Researcher: The surface this binder covers is an exposed beta strand and the sheet face beside it, on a nucleic acid-binding protein from Syntrophomonadaceae.

The target sequence, possibly a single domain, is: MCDDQTRIYYQHLKQGELWLQYCLNCQEHTFYPRSHCPGCLDQQLEWRKSQGQGRVYSYSIIHVQSLADDDVPYIYSLVTLDEGVRLATRIVDCSPEAVHVDMGVEMVVRAINGQLMPVFKPVAGLKSQA

The starting design, a 74-residue minibinder, is: GLHYVSAYLAMKDKKKPLTFEAIVPEENAKIVEELFKYIIANGLSAKEAVEEMERLKEKFKKEGVPFSWTIREQ

Computed backbone of the complex, before any changes:
Amino acid sequence: MCDDQTRIYYQHLKQGELWLQYCLNCQEHTFYPRSHCPGCLDQQLEWRKSQGQGRVYSYSIIHVQSLADDDVPYIYSLVTLDEGVRLATRIVDCSPEAVHVDMGVEMVVRAINGQLMPVFKPVAGLKSQA
Amino acid sequence: GLHYVSAYLAMKDKKKPLTFEAIVPEENAKIVEELFKYIIANGLSAKEAVEEMERLKEKFKKEGVPFSWTIREQ
């Protein structure tokens, strides 16, 4: 099922952009395209482009293997965006040995199983400066 | 056939990550994988993660699913 807000979200992903909603009443960004703010139920949500920068909050290295097919592991992560929202997605272009909590990441749009998703890769030249 | 499903989980406020391993029939492997993703997506604590794993284990036992199950603290 695809509502108008979800359609807008995916239209931006097709352009390589991650857009969030901003609740004017709560003065906070929210994630998941909706018609009402989940915190206050106000309808004054504005679309705002994310800068696409964040940090790894938590992650898992997941591996599903069969006897006939030995797929590679992938990194699934909860990422905190600089705008304050969290989103669960994959970390790409990163070896499992390199990922760590608080690692700086930046968004890229990739097709995962035929669906466009915002995913994150390590930022180049990373230094851990909280 | 049987599938091996594993996850290494690192959480913000836990110094030692968890390793979770399961050997389950092919039709159950997706459920196990989705549970790992659920744990991360909802920011569960290590204790909550273990509780969810044990809950799924009990469900599989009641359904007669042949399986093996291991949880280790790194």

How do the two meet?

Modeller: Every complex here is a model, and every binding outcome is predicted from it rather than measured. The binder's first strand pairs with the target's strand: binder Tyr4, Ser6, Tyr8 and Ala10 make backbone hydrogen bonds to target Gln65, His63, Ile61 and Tyr59, respectively. The binder's first helix lays Glu33, Phe36, Lys37 and Ile40 against the sheet. Each trial alters the baseline, meaning the best design so far, and is compared with it.

Researcher: What happens with arginine in place of Ala10, on the binder's first strand?

Modeller: It is about level by the score, so the baseline stays. Arginine keeps alanine's backbone bond and packing with target Tyr59. Binder Met11 and Lys12 gain contacts with target Ser58 and Tyr57, while the helix loses packing against target Ile62, Ser77 and Leu78. The gains and losses may cancel.

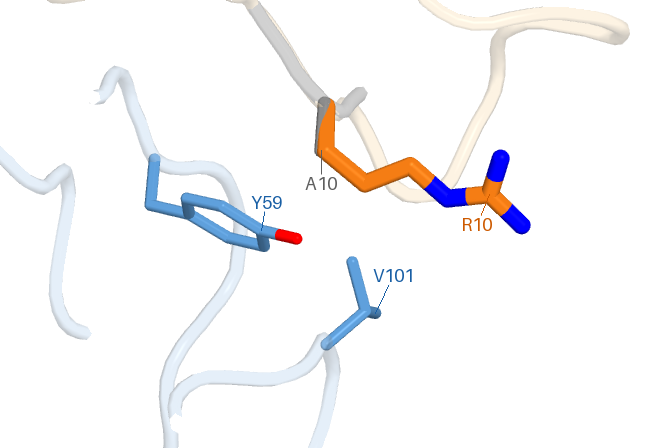
Arginine in place of Ala10 near target Tyr59 and Val101, with the old side chain gray, the new one orange and target residues blue. Throughout, dashed lines are the polar contacts of just the one model drawn; only those that persist from model to model count as bonds in the text.

Researcher: And methionine in place of Leu9 on the strand, with histidine in place of Glu33 on the helix?

Modeller: That design is expected to be a far weaker binder. Met9 rests against target Ser60, which leucine only grazes, and His33 still reaches target Val64 and hydrogen-bonds to Tyr74. However, binder Phe36 and Ile40 lose target Ile62 and Leu78. Similar losses cost nothing overall in the previous trial, so the contacts leave this large drop unexplained.

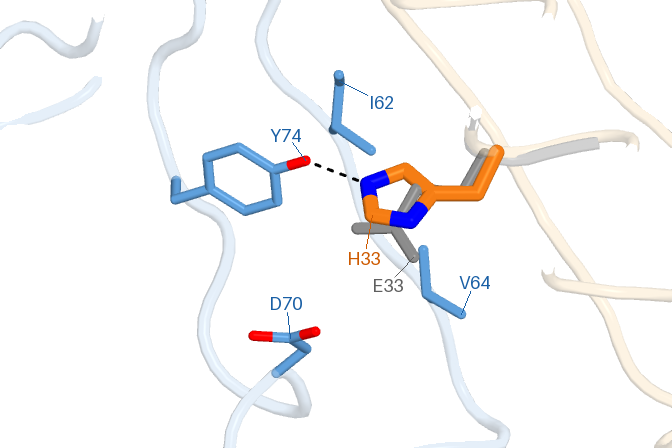
Histidine in place of Glu33, with target Ile62, Val64, Asp70 and Tyr74.

Researcher: What about two neighbouring strand mutations, isoleucine in place of Leu9 and leucine in place of Ala10?

Modeller: The pair is inferior by the score. Both new residues only brush target Ser60, and position 10 gives up its backbone bond and packing with target Tyr59. Binder Tyr8 also loses its packing. New contacts form around target Ile62, but apparently cannot make up for the loosened strand. Either mutation could be responsible.

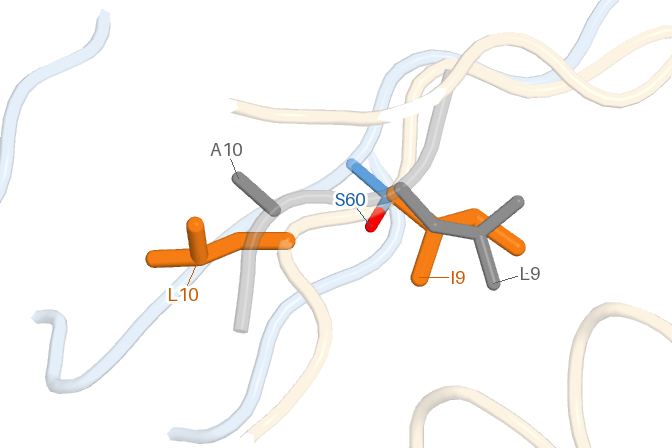
Isoleucine in place of Leu9 and leucine in place of Ala10 near target Ser60, with the old binder laid onto the new pose.

Researcher: How does methionine in place of Ala10 fare?

Modeller: It is expected to be a stronger binder, and it becomes the baseline. The backbone bond and packing with target Tyr59 persist, and binder Leu9 now settles against target Ser60. A flexible, nonpolar side chain plausibly covers the tyrosine ring better than alanine's methyl group while leaving the strands paired.

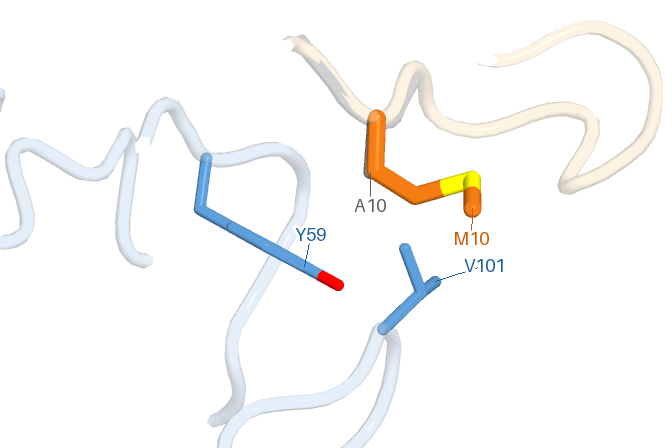
Methionine in place of Ala10, with target Tyr59 and Val101.

Researcher: Suppose there is tyrosine in place of Ser6 on the strand, and tyrosine in place of Lys37 on the helix.

Modeller: By the score, that is far inferior. In the baseline, Ser6 pairs with the backbone of target His63, and Lys37 lies against target Tyr74 and Tyr76. The variant cannot be placed reliably on the target, so its contacts are unknown. The added rings may crowd the interface, but their effects cannot be separated.

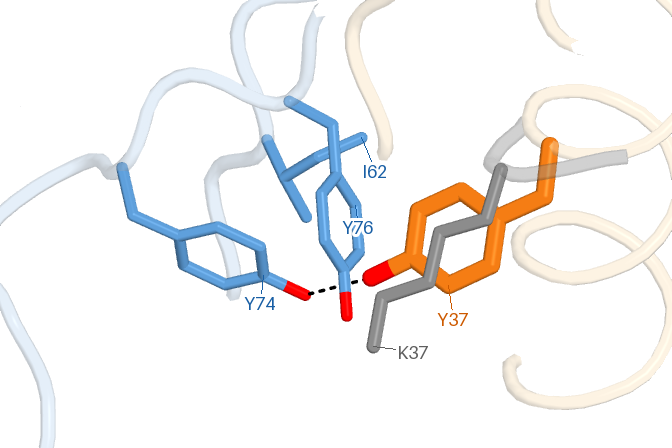
Tyrosine in place of Lys37, with target Ile62, Tyr74 and Tyr76.

Researcher: What does tyrosine in place of Val5 do, early in the strand?

Modeller: A much weaker binder is expected. Tyrosine touches target Val64 as valine does, but binder Glu33, Phe36 and Ile40 lose their packing with target Val64, Ile62 and Leu78, respectively. That suggests the larger ring nudges the helix away from the sheet.

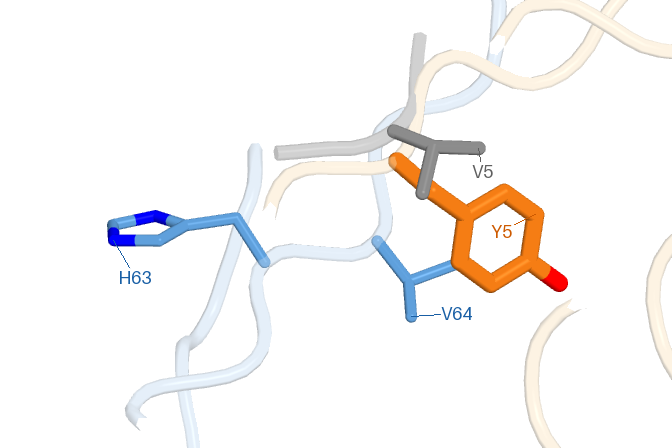
Tyrosine in place of Val5, with target His63 and Val64.

Researcher: And aspartate in place of Phe36, on the helix?

Modeller: It is far inferior by the score. Phenylalanine covers target Ile62, whereas the aspartate variant has no dependable docked arrangement. Burying a carboxylate against a hydrocarbon side chain strips away its water without supplying a polar partner, which is a likely cause.

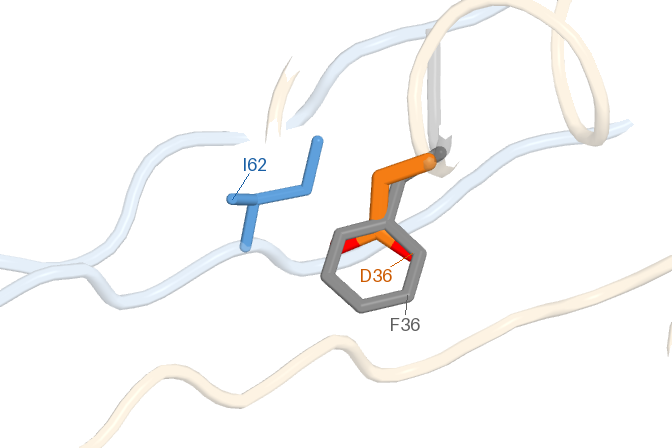
Aspartate in place of Phe36 near target Ile62, with the variant laid onto the earlier design's pose.

Researcher: Further along the helix, what about threonine in place of Ile40?

Modeller: This variant is expected to be a weaker binder. Isoleucine spans target Tyr59, Ser60, Tyr76, Ser77 and Leu78. Threonine adds hydrogen bonds to target Ser58 and Ser60 but lets go of Leu78, and binder Tyr8 loses its own bond to Ser60. The new polar bonds seem a poor trade for nonpolar coverage.

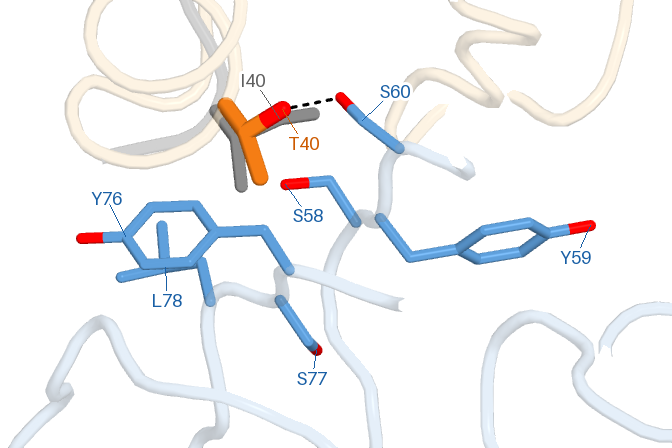
Threonine in place of Ile40, with target Ser58, Tyr59, Ser60, Tyr76, Ser77 and Leu78.

Researcher: Back on the strand, how is glutamine in place of Leu9?

Modeller: The score puts it far inferior to the baseline. Leucine sits against target Ser60, while glutamine only skims Ser60 and Tyr59. Next door, binder Tyr8 loses its hydrogen bond to target Ser60 and its packing with Tyr59 and Ile61. Leucine may therefore hold this stretch of strand in position.

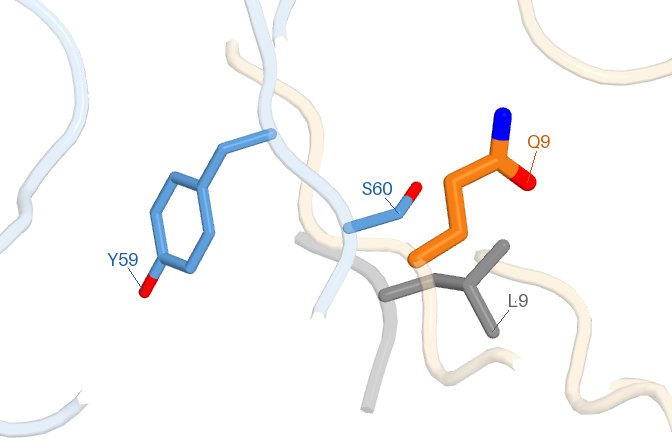
Glutamine in place of Leu9, with target Tyr59 and Ser60.

Researcher: What comes of leucine in place of Tyr8, together with glutamine in place of Glu33?

Modeller: Together they are expected to make a weaker binder. Leu8 keeps the backbone bond to target Ile61, but lacks tyrosine's packing across target Tyr59 and Ile61 and its bond to Ser60. Gln33 still hydrogen-bonds to target Tyr74, though it no longer leans on it. The missing ring is a plausible cause, but this trial does not isolate it.

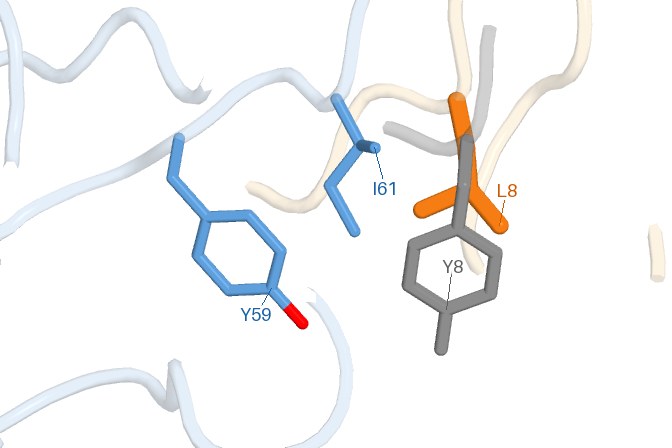
Leucine in place of Tyr8, with target Tyr59 and Ile61.

Researcher: And leucine in place of Ser6, by itself?

Modeller: The score is essentially unchanged, and the baseline keeps serine. The backbone bond to target His63 disappears, and leucine finds no lasting partner. The binder also docks differently, so this does not show that leucine fits the original arrangement.

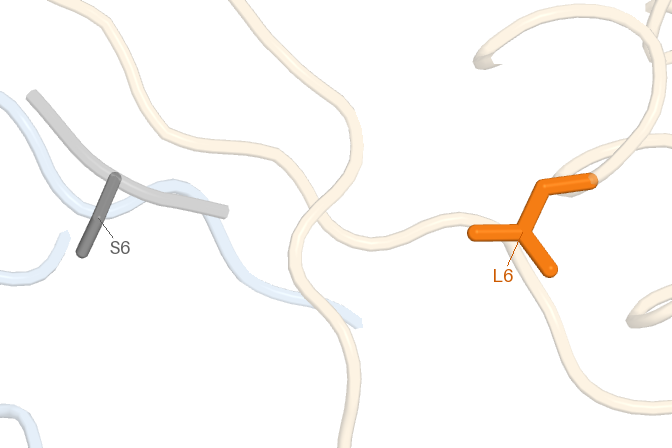
Leucine in place of Ser6, with the old binder laid onto the new pose and no target residue near enough to draw.

Researcher: What about phenylalanine in place of Met10, with tyrosine in place of Lys14 in the following loop?

Modeller: That combination is inferior by the score. Phe10 retains the backbone bond and packing with target Tyr59. In the baseline, Lys14 touches target Val101 and forms a salt bridge with Asp102; the uncharged tyrosine does neither. Binder Tyr8 also loses its packing, although Met11 and Lys12 gain contacts. Either the lost charge pair or crowding by phenylalanine could contribute.

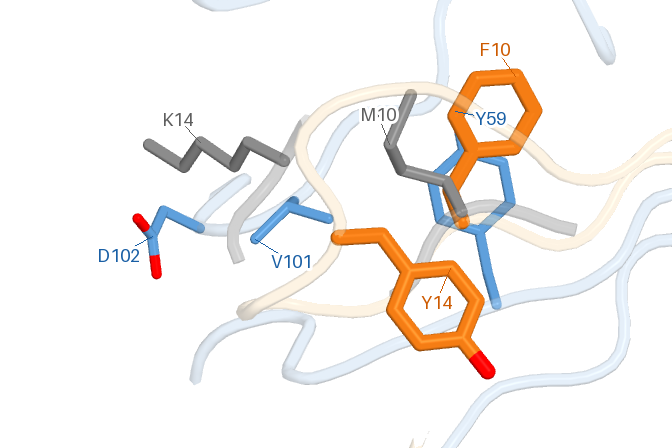
Phenylalanine in place of Met10 and tyrosine in place of Lys14, with target Tyr59, Val101 and Asp102.

Researcher: How does a charge reversal on the helix turn out, lysine in place of Glu33?

Modeller: The expectation is a weaker binder. Lysine keeps target Val64 and reaches Ile62, but gives up glutamate's hydrogen bond and packing with target Tyr74. Binder Lys37 loses that tyrosine too. Glutamate can accept a hydrogen bond from a tyrosine hydroxyl and lysine's charged amine cannot, which may explain the difference.

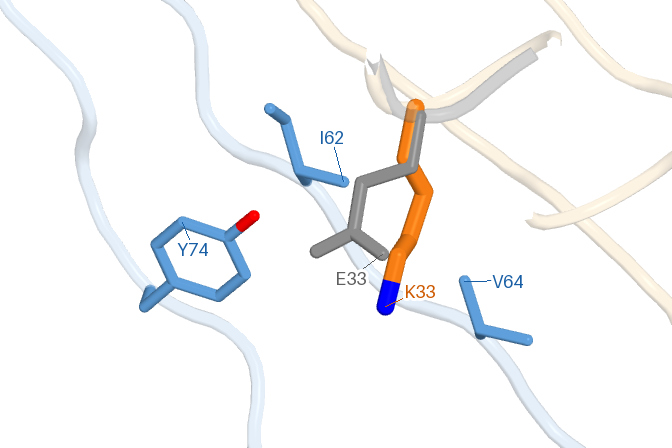
Lysine in place of Glu33, with target Ile62, Val64 and Tyr74.

Researcher: And leucine in place of Phe36, with aspartate in place of Gly43 in the loop after the helix?

Modeller: That design is superior by the score, and both mutations join Met10 in the baseline. Leucine preserves the nonpolar contact with target Ile62. Where glycine hardly reaches target Leu78, aspartate rests against Leu78 and Tyr57, hydrogen-bonds to Tyr57 and forms a salt bridge with target Arg86. Binder Lys37 loses target Tyr74. The new loop contacts are an attractive explanation, but neither mutation is tested alone.

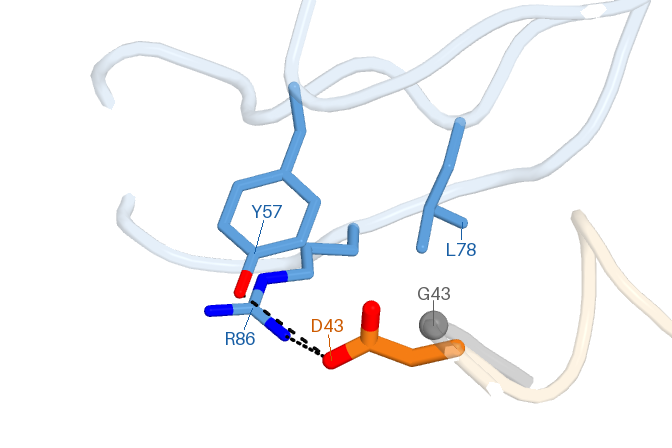
Aspartate in place of Gly43, with target Tyr57, Leu78 and Arg86.

Researcher: What follows from arginine in place of Met10 and leucine in place of Glu33?

Modeller: The result is expected to be a weaker binder. Arg10 maintains methionine's contacts with target Tyr59. Leu33 still meets target Val64 but loses both the packing and the hydrogen bond with Tyr74, and binder His3 slips off target Gln65. Losing Tyr74 echoes the lysine trial, though removing methionine may also matter.

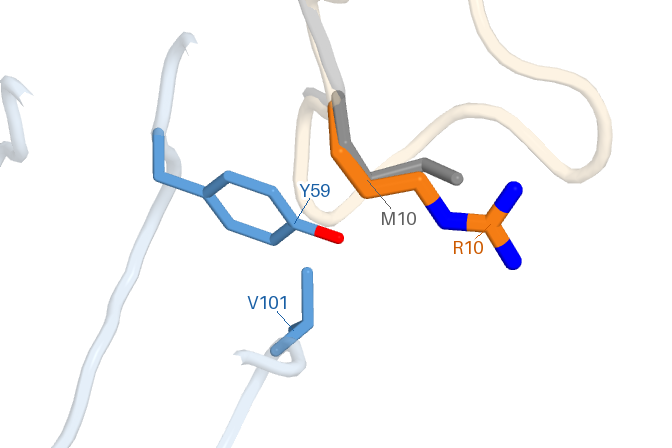
Arginine in place of Met10, with target Tyr59 and Val101.

Researcher: How about lysine in place of Tyr8 on the strand, plus glutamate in place of Ile31 on the helix?

Modeller: By the score, it is inferior. Lys8 keeps the backbone bond and packing with target Ile61 but loses Tyr59 and Ser60. Binder Lys12 and Asp43 also lose target Val101 and Leu78, respectively. Position 31 has no consistent target contact before or after, so any effect there is probably indirect, perhaps through the binder's fold.

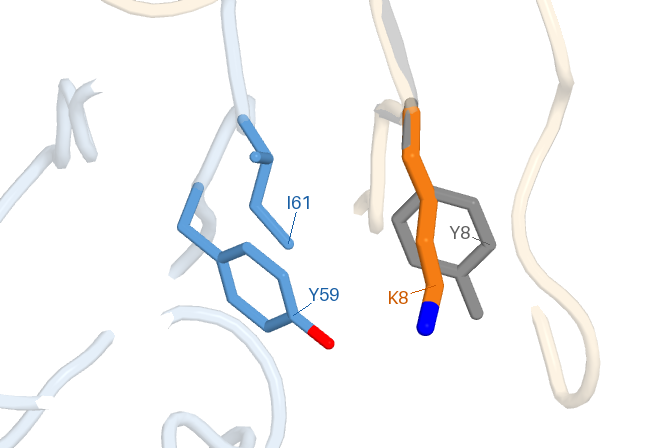
Lysine in place of Tyr8, with target Tyr59 and Ile61.

Researcher: And threonine in place of Val24, on the binder's second strand?

Modeller: It is expected to be a weaker binder. Neither residue keeps up any contact with the target, so the interface does not explain this. Exchanging a methyl group for a hydroxyl might disturb the binder's internal packing.

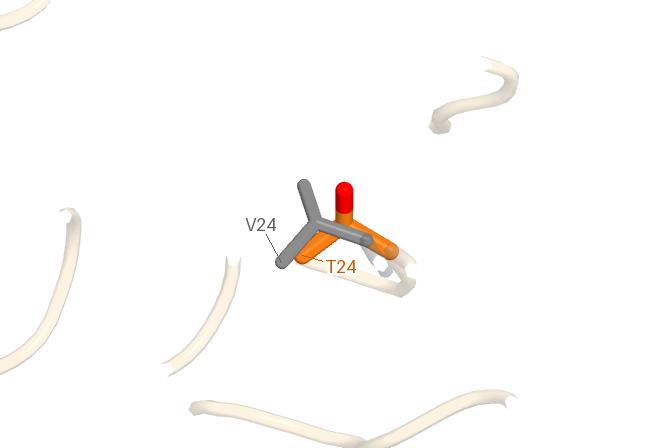
Threonine in place of Val24, with no target residue near enough to draw.

Researcher: Which design is best overall?

Modeller: The one with methionine in place of Ala10, leucine in place of Phe36 and aspartate in place of Gly43. It is expected to be a stronger binder than the starting design, and its interface is modelled with confidence.

Its sequence is: GLHYVSAYLMMKDKKKPLTFEAIVPEENAKIVEELLKYIIANDLSAKEAVEEMERLKEKFKKEGVPFSWTIREQ

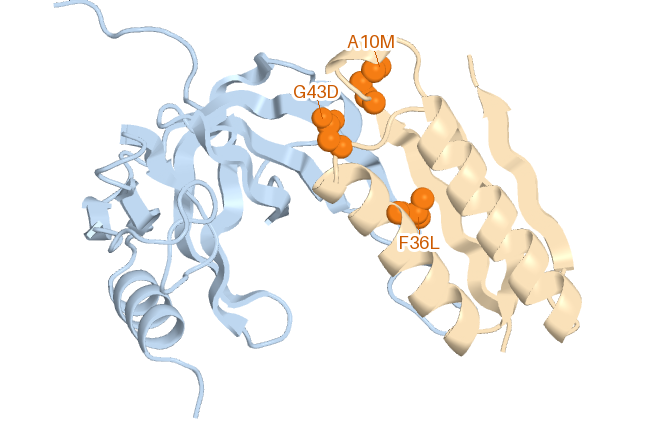
The whole final complex, with the target pale blue, the binder pale orange and side chains that differ from the start as orange spheres.

Researcher: What does this target want from a binder?

Modeller: The predictions favor a strand that pairs with the target's backbone through binder positions 4, 6, 8 and 10. Along it, they prefer compact Val5 against target Val64, aromatic Tyr8 across target Tyr59 and Ile61, Leu9 beside target Ser60, and flexible, nonpolar Met10 on target Tyr59.

On the helix, they favor Glu33 bonding to target Tyr74, a hydrophobic residue at 36 over target Ile62, and Ile40 on the patch around target Tyr76 and Leu78. In the loops, they are consistent with complementary charges: lysine near target Asp102, and Asp43, seen only alongside Leu36, facing target Arg86.

They disfavor a bulky ring at binder position 5, polar replacements at 9, 24, 36 and 40, and a positive charge at 33. Extra hydrogen bonds are not enough in these models when nonpolar packing is lost to make them.